Mutating a nanobody against RPABC1

The target is subunit RPABC1 of DNA-directed RNA polymerases I, II, and III, from the obscura group.

Target sequence: MSSEMNDEAEVYKLWHIRKTLFEMSHDRGYLVTSAELDQTVEQFTELFGDKPSEQRPMRSDLTMLLSHADDPKNRMLVFFPEEPKVAVKTIKAYAHRMEGEGIHRAILVVRDCLTPPAKQSIMAMAPLYIMEQFLESELTINVTKHELVPQHVVLSDVEKKQLFRCYRLKESQMMRMLSSDPVARYYGLKPGQVVKIVRASESAGKYISYRIVC

Starting nanobody: EVQLVESGGGLVQPGGSLRLSCAASGFTISDYNIAWFRQAPGKEREGVSGIERDGSSTYYADSVKGRFTISSDNAKNTVYLQMNSLRPEDTAVYYCAREGPIQIGPLLSEGYDYWGKGTLVTVSS

Structure prediction before any mutation:
């Protein structure tokens, strides 16, 4: 295959990944503009280039910085490491940047994997600094928009308290959802958060259930 | 017509075992959450054990954990409750139930719309 065909496919993939990350960030409560959510691949190439093989863009050019709508000081970085196997040196460089900017949460868009020392470094920084990891393949499609994935609605703390009071619930009485569940990862959910799941019935109504993240 | 038919109840000595069966018709058990409830004389109906559709997770009341096991056989469209180390306080009518349209917790009766007629379990020396 020519480098021109490889570049076209790579541009399309990077555009999709960034689009998913903007949707994910918006769904998590971060400020994302309509222009960012609706960016076309043509607009993407105008900003970043169409020759990734010639470092237009460099992956570092794709870095995202987002502020939470509820608290502008609550910010998140999204990093695109260049190397397919992310080494501890790269993690430490990102952590240094996060510390210098007062940012405590980041997402890493990983091409292949992390080295064991890189994984250990990330775990050692928690909970003060959180670095979530997603493979590129996980981000080319927004999991919440998959036809087999029902609608998930994350409850606020107030909504959770209201649910528990209304039904006189204990957390032990809830259905469970693993924090490793793709939807739990999409929303960045912590243990103890509650999700309302709405699925279409085969008959004509809706089936509603609730799960607590564990 | 959705039906749930419990069987396997009876009289057993303390420390004994029973296996209850819930034969379902009119629907496929792997598409719905199914649970066992029990009601002792003069007491409210309580959740005992539940199994999620597709068999992915099981749930148990604290009073029965480690003694009871819920399972399913999709080929027979049947859910089972294996009850070991039975105690006199396990004496009750046991009901099988299928989830309704709103389910808050797997062992809360409000989330279940279709019920069997029950099978009596008596644990007595």
């Amino acid at each position: 295959m020519s480098s021109e065909m490889n570049d076209e496919a790579e541009v399309y993939k990077l555009w999709h990944i960034r689009k998913t990350l903007f949707e994910m960030s918006h769904d998590r409560g971060y400020l994302v503009t309509s222009a960012e959510l609706d960016q076309t691949v043509e607009q993407f190439t105008e900003l970043f280039g169409d020759k990734p093989s010639e470092q237009r863009p460099m992956r570092s050019d794709l870095t995202m910085l987002l502020s939470h709508a509820d608290d502008p000081k609550n910010r998140m970085l999204v990093f695109f490491p260049e190397e397919p196997k992310v080494a501890v040196k790269t993690i430490k460089a990102y952590a240094h940047r996060m510390e210098g900017e007062g940012i405590h949460r980041a997402i890493l868009v990983v091409r292949d994997c992390l080295t064991p020392p890189a994984k250990q470094s990330i775990m050692a920084m928690a909970p003060l600094y959180i670095m979530e990891q997603f493979l590129e393949s996980e981000l080319t499609i927004n999991v919440t928009k998959h036809e087999l994935v029902p609608q998930h609605v994350v409850l606020s703390d107030v909504e959770k308290k209201q649910l528990f009071r209304c039904y006189r619930l204990k957390e032990s009485q809830m259905m469970r959802m693993l924090s490793s569940d793709p939807v739990a990862r999409y929303y960045g959910l912590k243990p103890g958060q509650v999700v309302k799941i709405v699925r279409a019935s085969e008959s004509a109504g809706k089936y509603i259930s609730y799960r607590i993240v564990c | 017509e959705v039906q749930l038919v419990e069987s396997g109840g009876g009289l057993v000595q303390p420390g004994g075992s029973l296996r209850l069966s819930c034969a379902a018709s009119g629907f496929t058990i792997s598409d719905y959450n199914i649970a066992w409830f029990r009601q002792a004389p003069g007491k409210e109906r309580e959740g005992v054990s539940g199994i999620e559709r597709d068999g992915s997770s099981t749930y148990y009341a604290d009073s029965v954990k480690g003694r009871f096991t819920i399972s399913s056989d999709n080929a027979k469209n049947t859910v089972y409750l294996q009850m070991n180390s039975l105690r006199p306080e396990d004496t009750a009518v046991y009901y099988c139930a299928r989830e309704g349209p709103i389910q808050i917790g797997p062992l809360l009766s409000e989330g279940y719309d279709y019920w069997g007629k029950g099978t009596l379990v008596t644990v007595s020396s």

All structures and effects on binding described here are computed, and none has been tested by experiment.

1. The first round makes Y59I in the binder's CDR2, where Tyr59 lies against target Met175 and Arg176 and hydrogen-bonds to the Arg176 backbone. The mutation is predicted to diminish binding greatly, and the starting design remains the current lead. The variant cannot be placed reliably, perhaps because isoleucine lacks both tyrosine's reach and its hydroxyl.

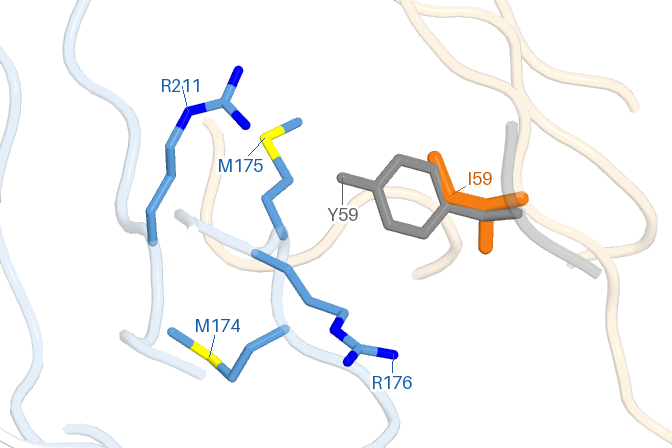
Y59I is shown with the old side chain gray, the new one orange, and target Met174, Met175, Arg176 and Arg211 blue. These views use one predicted model apiece and draw its polar contacts as dashes; the discussion ignores those that don't recur across predictions.

2. Y32F, Q103M and L108T come together. Binder Tyr32 rests on target Tyr207, Gln103 meets target Met175 while pairing its backbone with Ile208 and Tyr210, and Leu108 grazes target Leu169 and Gln173. The set is predicted to be harmless, without benefit, and is not kept. Phe32 and Met103 preserve the old contacts, the latter adding target Ser209, which suggests that neither original polar group is essential.

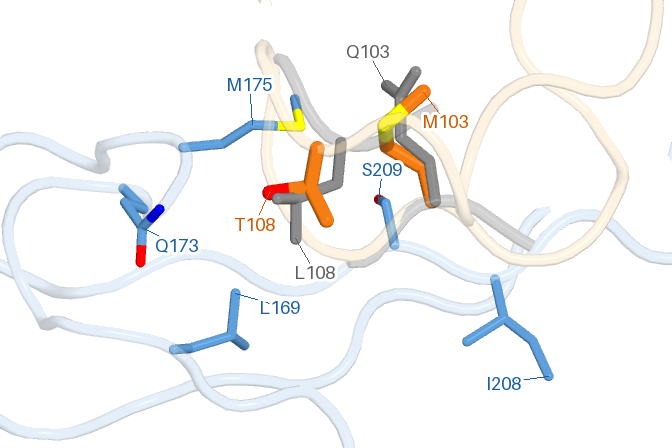
Q103M and L108T appear with target Leu169, Gln173, Met175, Ile208 and Ser209.

3. Q103L alone replaces the CDR3 glutamine beside target Met175. It is predicted to boost binding and enters the current lead. Leu103 retains the Met175 contact and the backbone bond to target Ile208, though this model lacks the one to Tyr210. A nonpolar side chain probably suits the neighboring methionine better than an amide does.

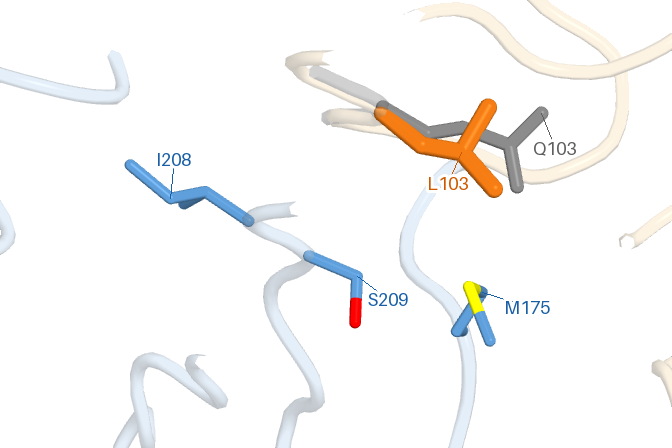
Q103L is drawn beside target Met175, Ile208 and Ser209.

4. N33F changes a CDR1 residue that only brushes target Met175, while I104V shortens a CDR3 residue seated among target Tyr167, Leu169 and Tyr210. Predicted to be helpful, the pair is carried forward. Phe33 now presses against Met175, which binder Glu52 ceases to touch, and Val104 adds target Leu163 to its neighbors. Better hydrophobic fit is plausible, although neither mutation is isolated.

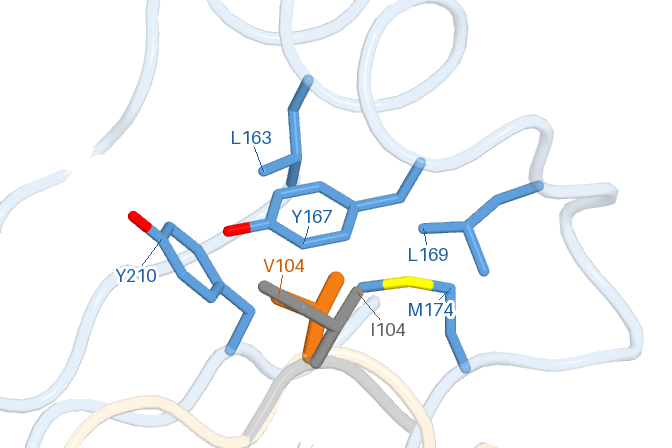
I104V is shown among target Leu163, Tyr167, Leu169, Met174 and Tyr210.

5. This round combines D31N, L103A and V104S. Binder Asp31 bonds through its backbone to target Arg199 and lies near Glu202; Leu103 covers target Met175, and Val104 occupies the patch around target Tyr167. Binding is predicted to diminish sharply, so all three are dropped. No dependable arrangement emerges, possibly because two hydrophobic anchors are stripped away at once.

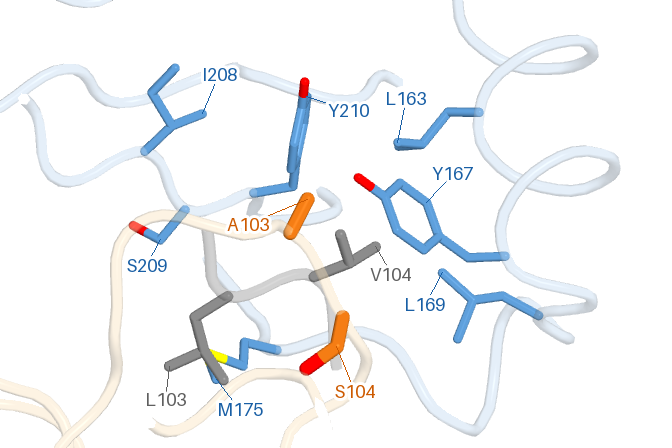
V104S and L103A appear with target residues including Leu163, Tyr167, Met175 and Tyr210.

6. S57D places an acid at a CDR2 position with no lasting target contact. It is predicted to leave binding about the same and is not retained. Asp57 does form a salt bridge with target Arg176, but the cost of taking both charges partly out of water may cancel the attraction.

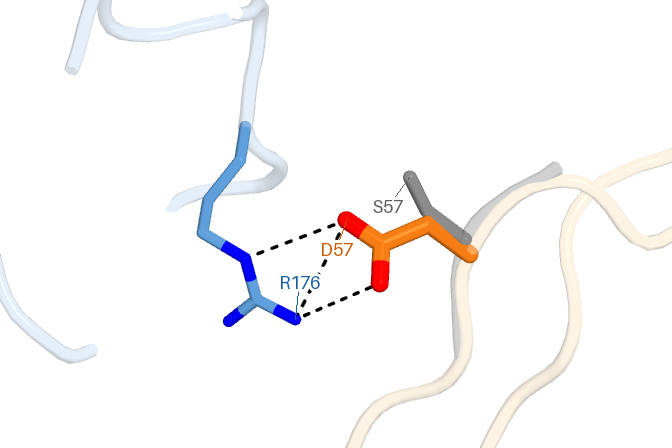
S57D is drawn with target Arg176.

7. Y59R replaces the tyrosine lying along target Met175 and Arg176. The mutation is predicted to be harmful and is discarded. Arg59 hydrogen-bonds to the backbone of target Ser172 and Met174, but sits close to the positive Arg176, which also loses its bond to the backbone of binder Thr58. Repulsion and lost ring packing probably outweigh the new bonds.

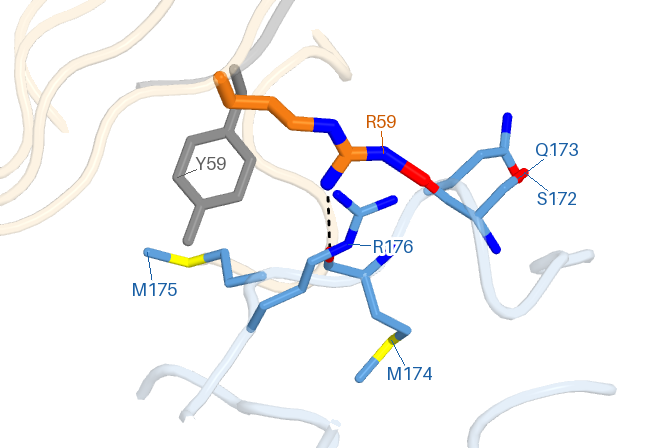
Y59R is shown along the target stretch from Ser172 to Arg176.

8. Y59D puts the opposite charge in place of that same tyrosine beside target Met175 and Arg176. This too is predicted to diminish binding, and Tyr59 stays. Asp59 finds no stable partner, while binder Thr58 and Pro106 lose contact with target Arg176 and Met174, respectively. All three replacements suggest that tyrosine's ring and hydroxyl matter more here than charge.

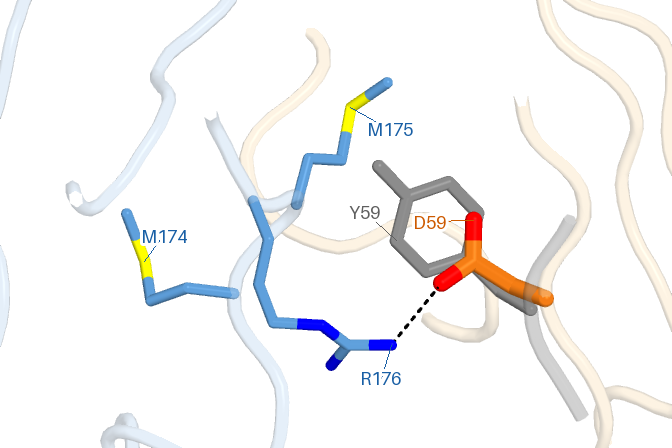
Y59D appears beside target Met174, Met175 and Arg176.

9. Y32F, F33V and L103F alter the binder's ring on target Tyr207 and two of its contacts with target Met175. Together they are predicted to be very harmful and are rejected. Those contacts persist and Phe103 gains target Ser209, but binder Val104 loses target Leu163, Pro106 loses target Met174, and Arg53 nears the like charge of target Arg211. Redistributing bulk around Met175 may shift the wider interface.

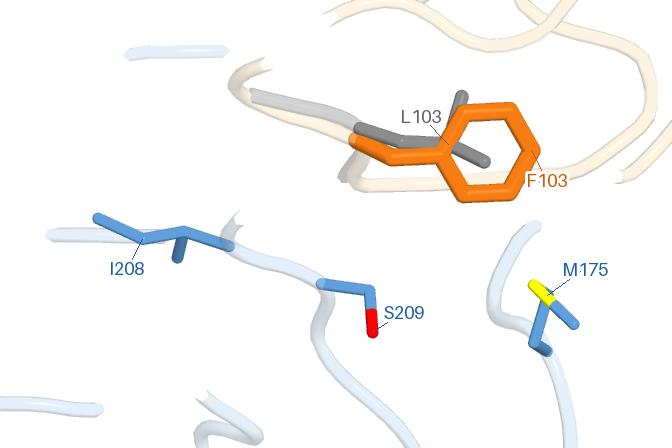
L103F is drawn with target Met175, Ile208 and Ser209.

10. F33W enlarges the ring on target Met175, and E52H replaces the CDR2 acid paired with target Arg211. The combination is predicted to diminish binding, leaving the current lead in place. Trp33 still meets Met175, but His52 offers Arg211 only a hydrogen bond, and binder Thr58 loses its bond to target Arg176. The missing salt bridge, the bulkier ring or both could be responsible.

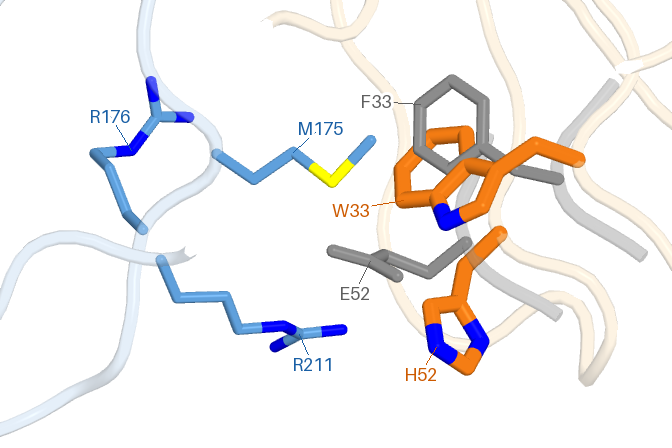
E52H and F33W are shown with target Met175, Arg176 and Arg211.

11. L103G, V104I and L108G all fall in CDR3, where the old residues touch target Met175, the Tyr167 patch and Leu169, respectively. A large loss of binding is predicted, and none is kept. The complex has no reliable geometry. Since the starting design accommodates Ile104, the glycines are the likelier cause, removing nonpolar surface and loosening the loop.

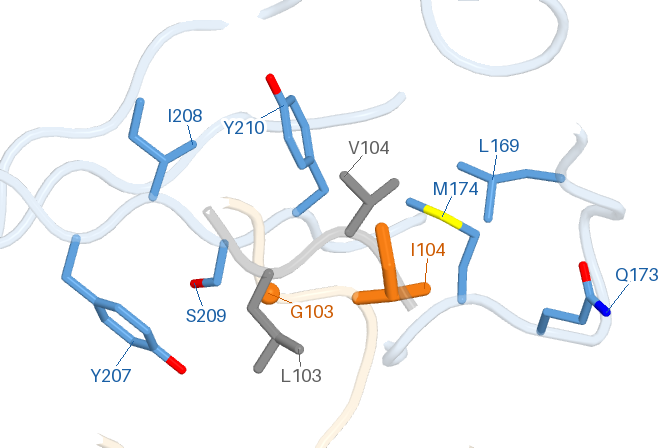
V104I and L103G appear with target residues including Leu169, Met174, Ile208 and Tyr210.

12. Y32H changes the ring against target Tyr207, and S57D again replaces the unengaged serine. The pair is predicted to be harmless but no improvement, so the current lead stands. His32 keeps the Tyr207 contact and Asp57 pairs with target Arg176, suggesting that position 32 accepts different flat rings.

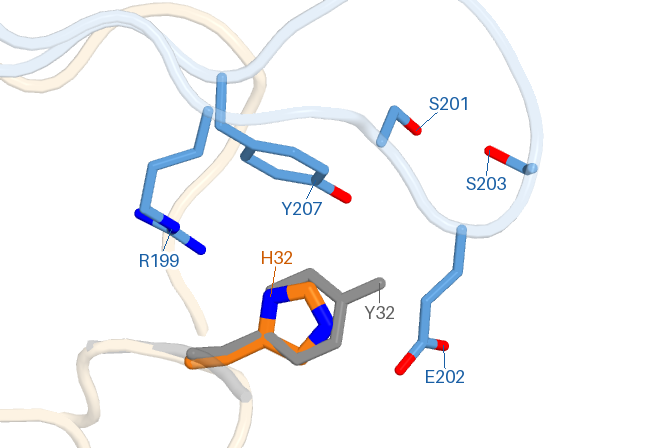
Y32H is drawn with target Arg199, Ser201, Glu202, Ser203 and Tyr207.

13. R53L removes a CDR2 arginine that touches target Arg199 despite their like charges, and P106T replaces a CDR3 proline nestled against target Met174 and Met175. The mutations are predicted to diminish binding severely and are set aside. The variant's position is uncertain; losing proline's rigidity and fit may outweigh any relief of repulsion, but Arg53 could also matter.

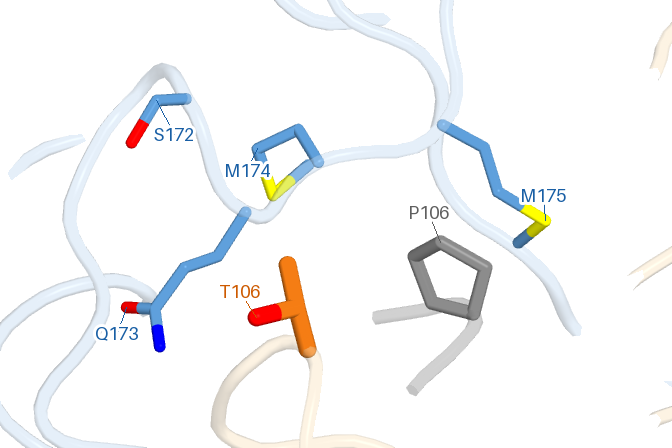
P106T, overlaid on the earlier design's pose, is shown with target Ser172 through Met175.

14. F33I exchanges the aromatic ring on target Met175 for a branched chain. It is predicted to be harmful, and Phe33 remains. Ile33 still touches Met175, so the contacts alone do not explain the decline.

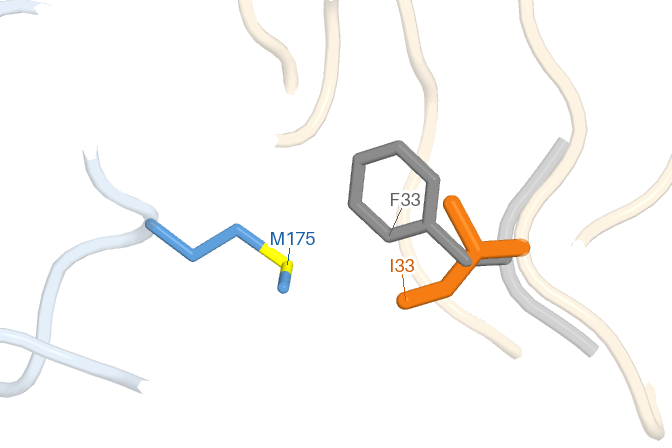
F33I appears next to target Met175.

15. G100I adds a side chain where CDR3 skims target Tyr207. Predicted to be strongly harmful, it is abandoned. No trustworthy binding arrangement results, perhaps because isoleucine has no room or the loop needs a backbone shape that favors glycine.

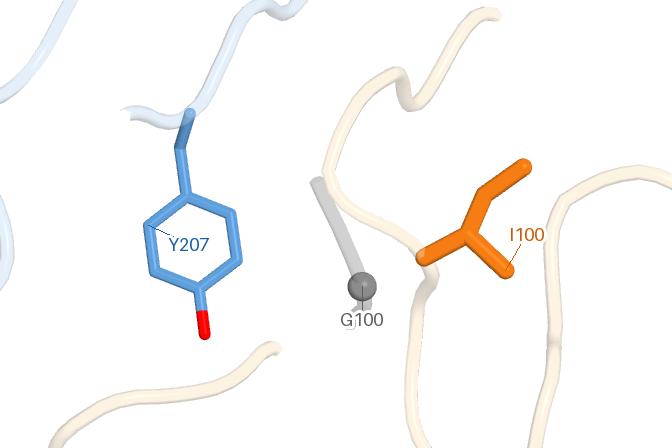
G100I is drawn beside target Tyr207.

16. I34M, S57D and G105A are combined. Binder Ile34 and Ser57 have no consistent target contact, and Gly105 lightly touches target Gln173. The trio is predicted to boost binding and becomes the current lead. Met34 stays out of contact, Asp57 forms its salt bridge with target Arg176, and Ala105 takes over target Leu169 from binder Val104. Because S57D alone changes little, the alanine's packing or an internal effect of Met34 may contribute, but the credit cannot be divided.

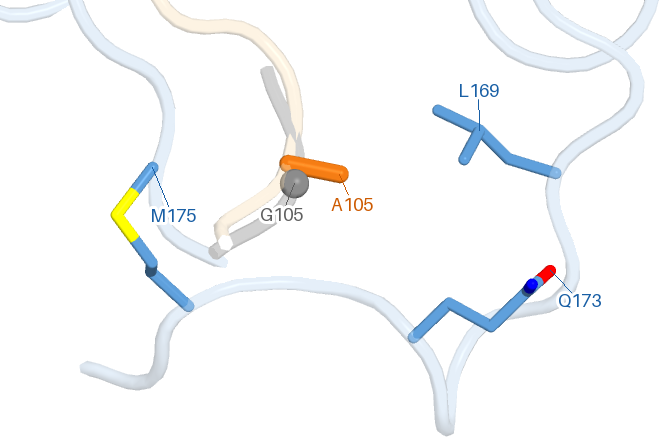
G105A is shown with target Leu169, Gln173 and Met175.

17. T28S in CDR1 and E110K in CDR3 alter residues without persistent target partners. Binding is predicted to be essentially unchanged, and neither is adopted. The new residues also stay unengaged, which probably explains why even a charge reversal matters so little.

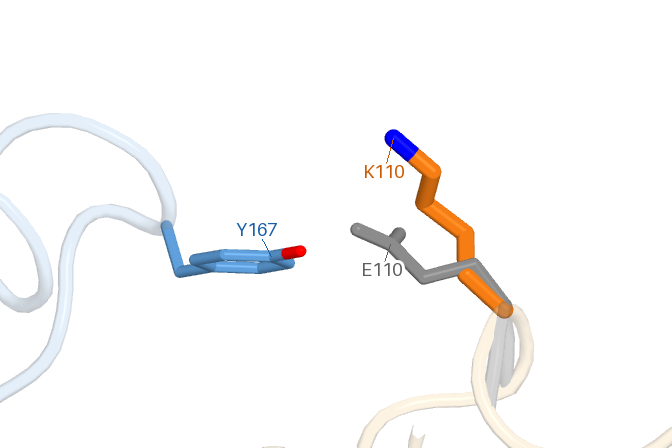
E110K appears with target Tyr167.

The best design overall comes from round 16. It carries N33F, I34M, S57D, Q103L, I104V and G105A, and is predicted to bind far better than the starting nanobody.

Final sequence: EVQLVESGGGLVQPGGSLRLSCAASGFTISDYFMAWFRQAPGKEREGVSGIERDGSDTYYADSVKGRFTISSDNAKNTVYLQMNSLRPEDTAVYYCAREGPILVAPLLSEGYDYWGKGTLVTVSS

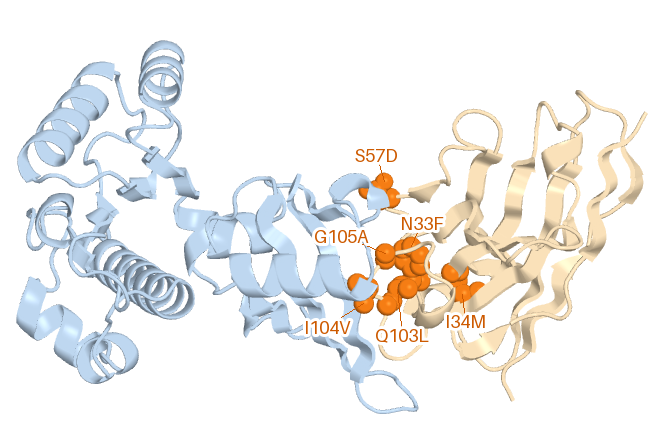
The final complex has the target in pale blue and the binder in pale orange, with side chains that differ from the start as orange spheres.

The predictions favor a binder that surrounds target Met175 with hydrophobic surface: phenylalanine at 33, leucine at 103, proline at 106, and tyrosine at 59, which also bonds to the target's Arg176 backbone. Nonpolar binder residues Val104, Ala105 and Leu108 together cover target Leu163, Tyr167, Leu169 and Tyr210, while the backbone at binder positions 101 and 103 pairs with target Ile208 and Tyr210. Around this core, the favored design has a ring at 32 against target Tyr207 and acids at 52 and 99 facing target Arg211 and Arg199; an acid at 57 is compatible but does little alone. The models disfavor isoleucine or a charge at 59, a branched aliphatic residue at 33 and bulk at Gly100. Judging from combined mutations only, they also argue against stripping the nonpolar side chains from CDR3 or giving up the Glu52 salt bridge.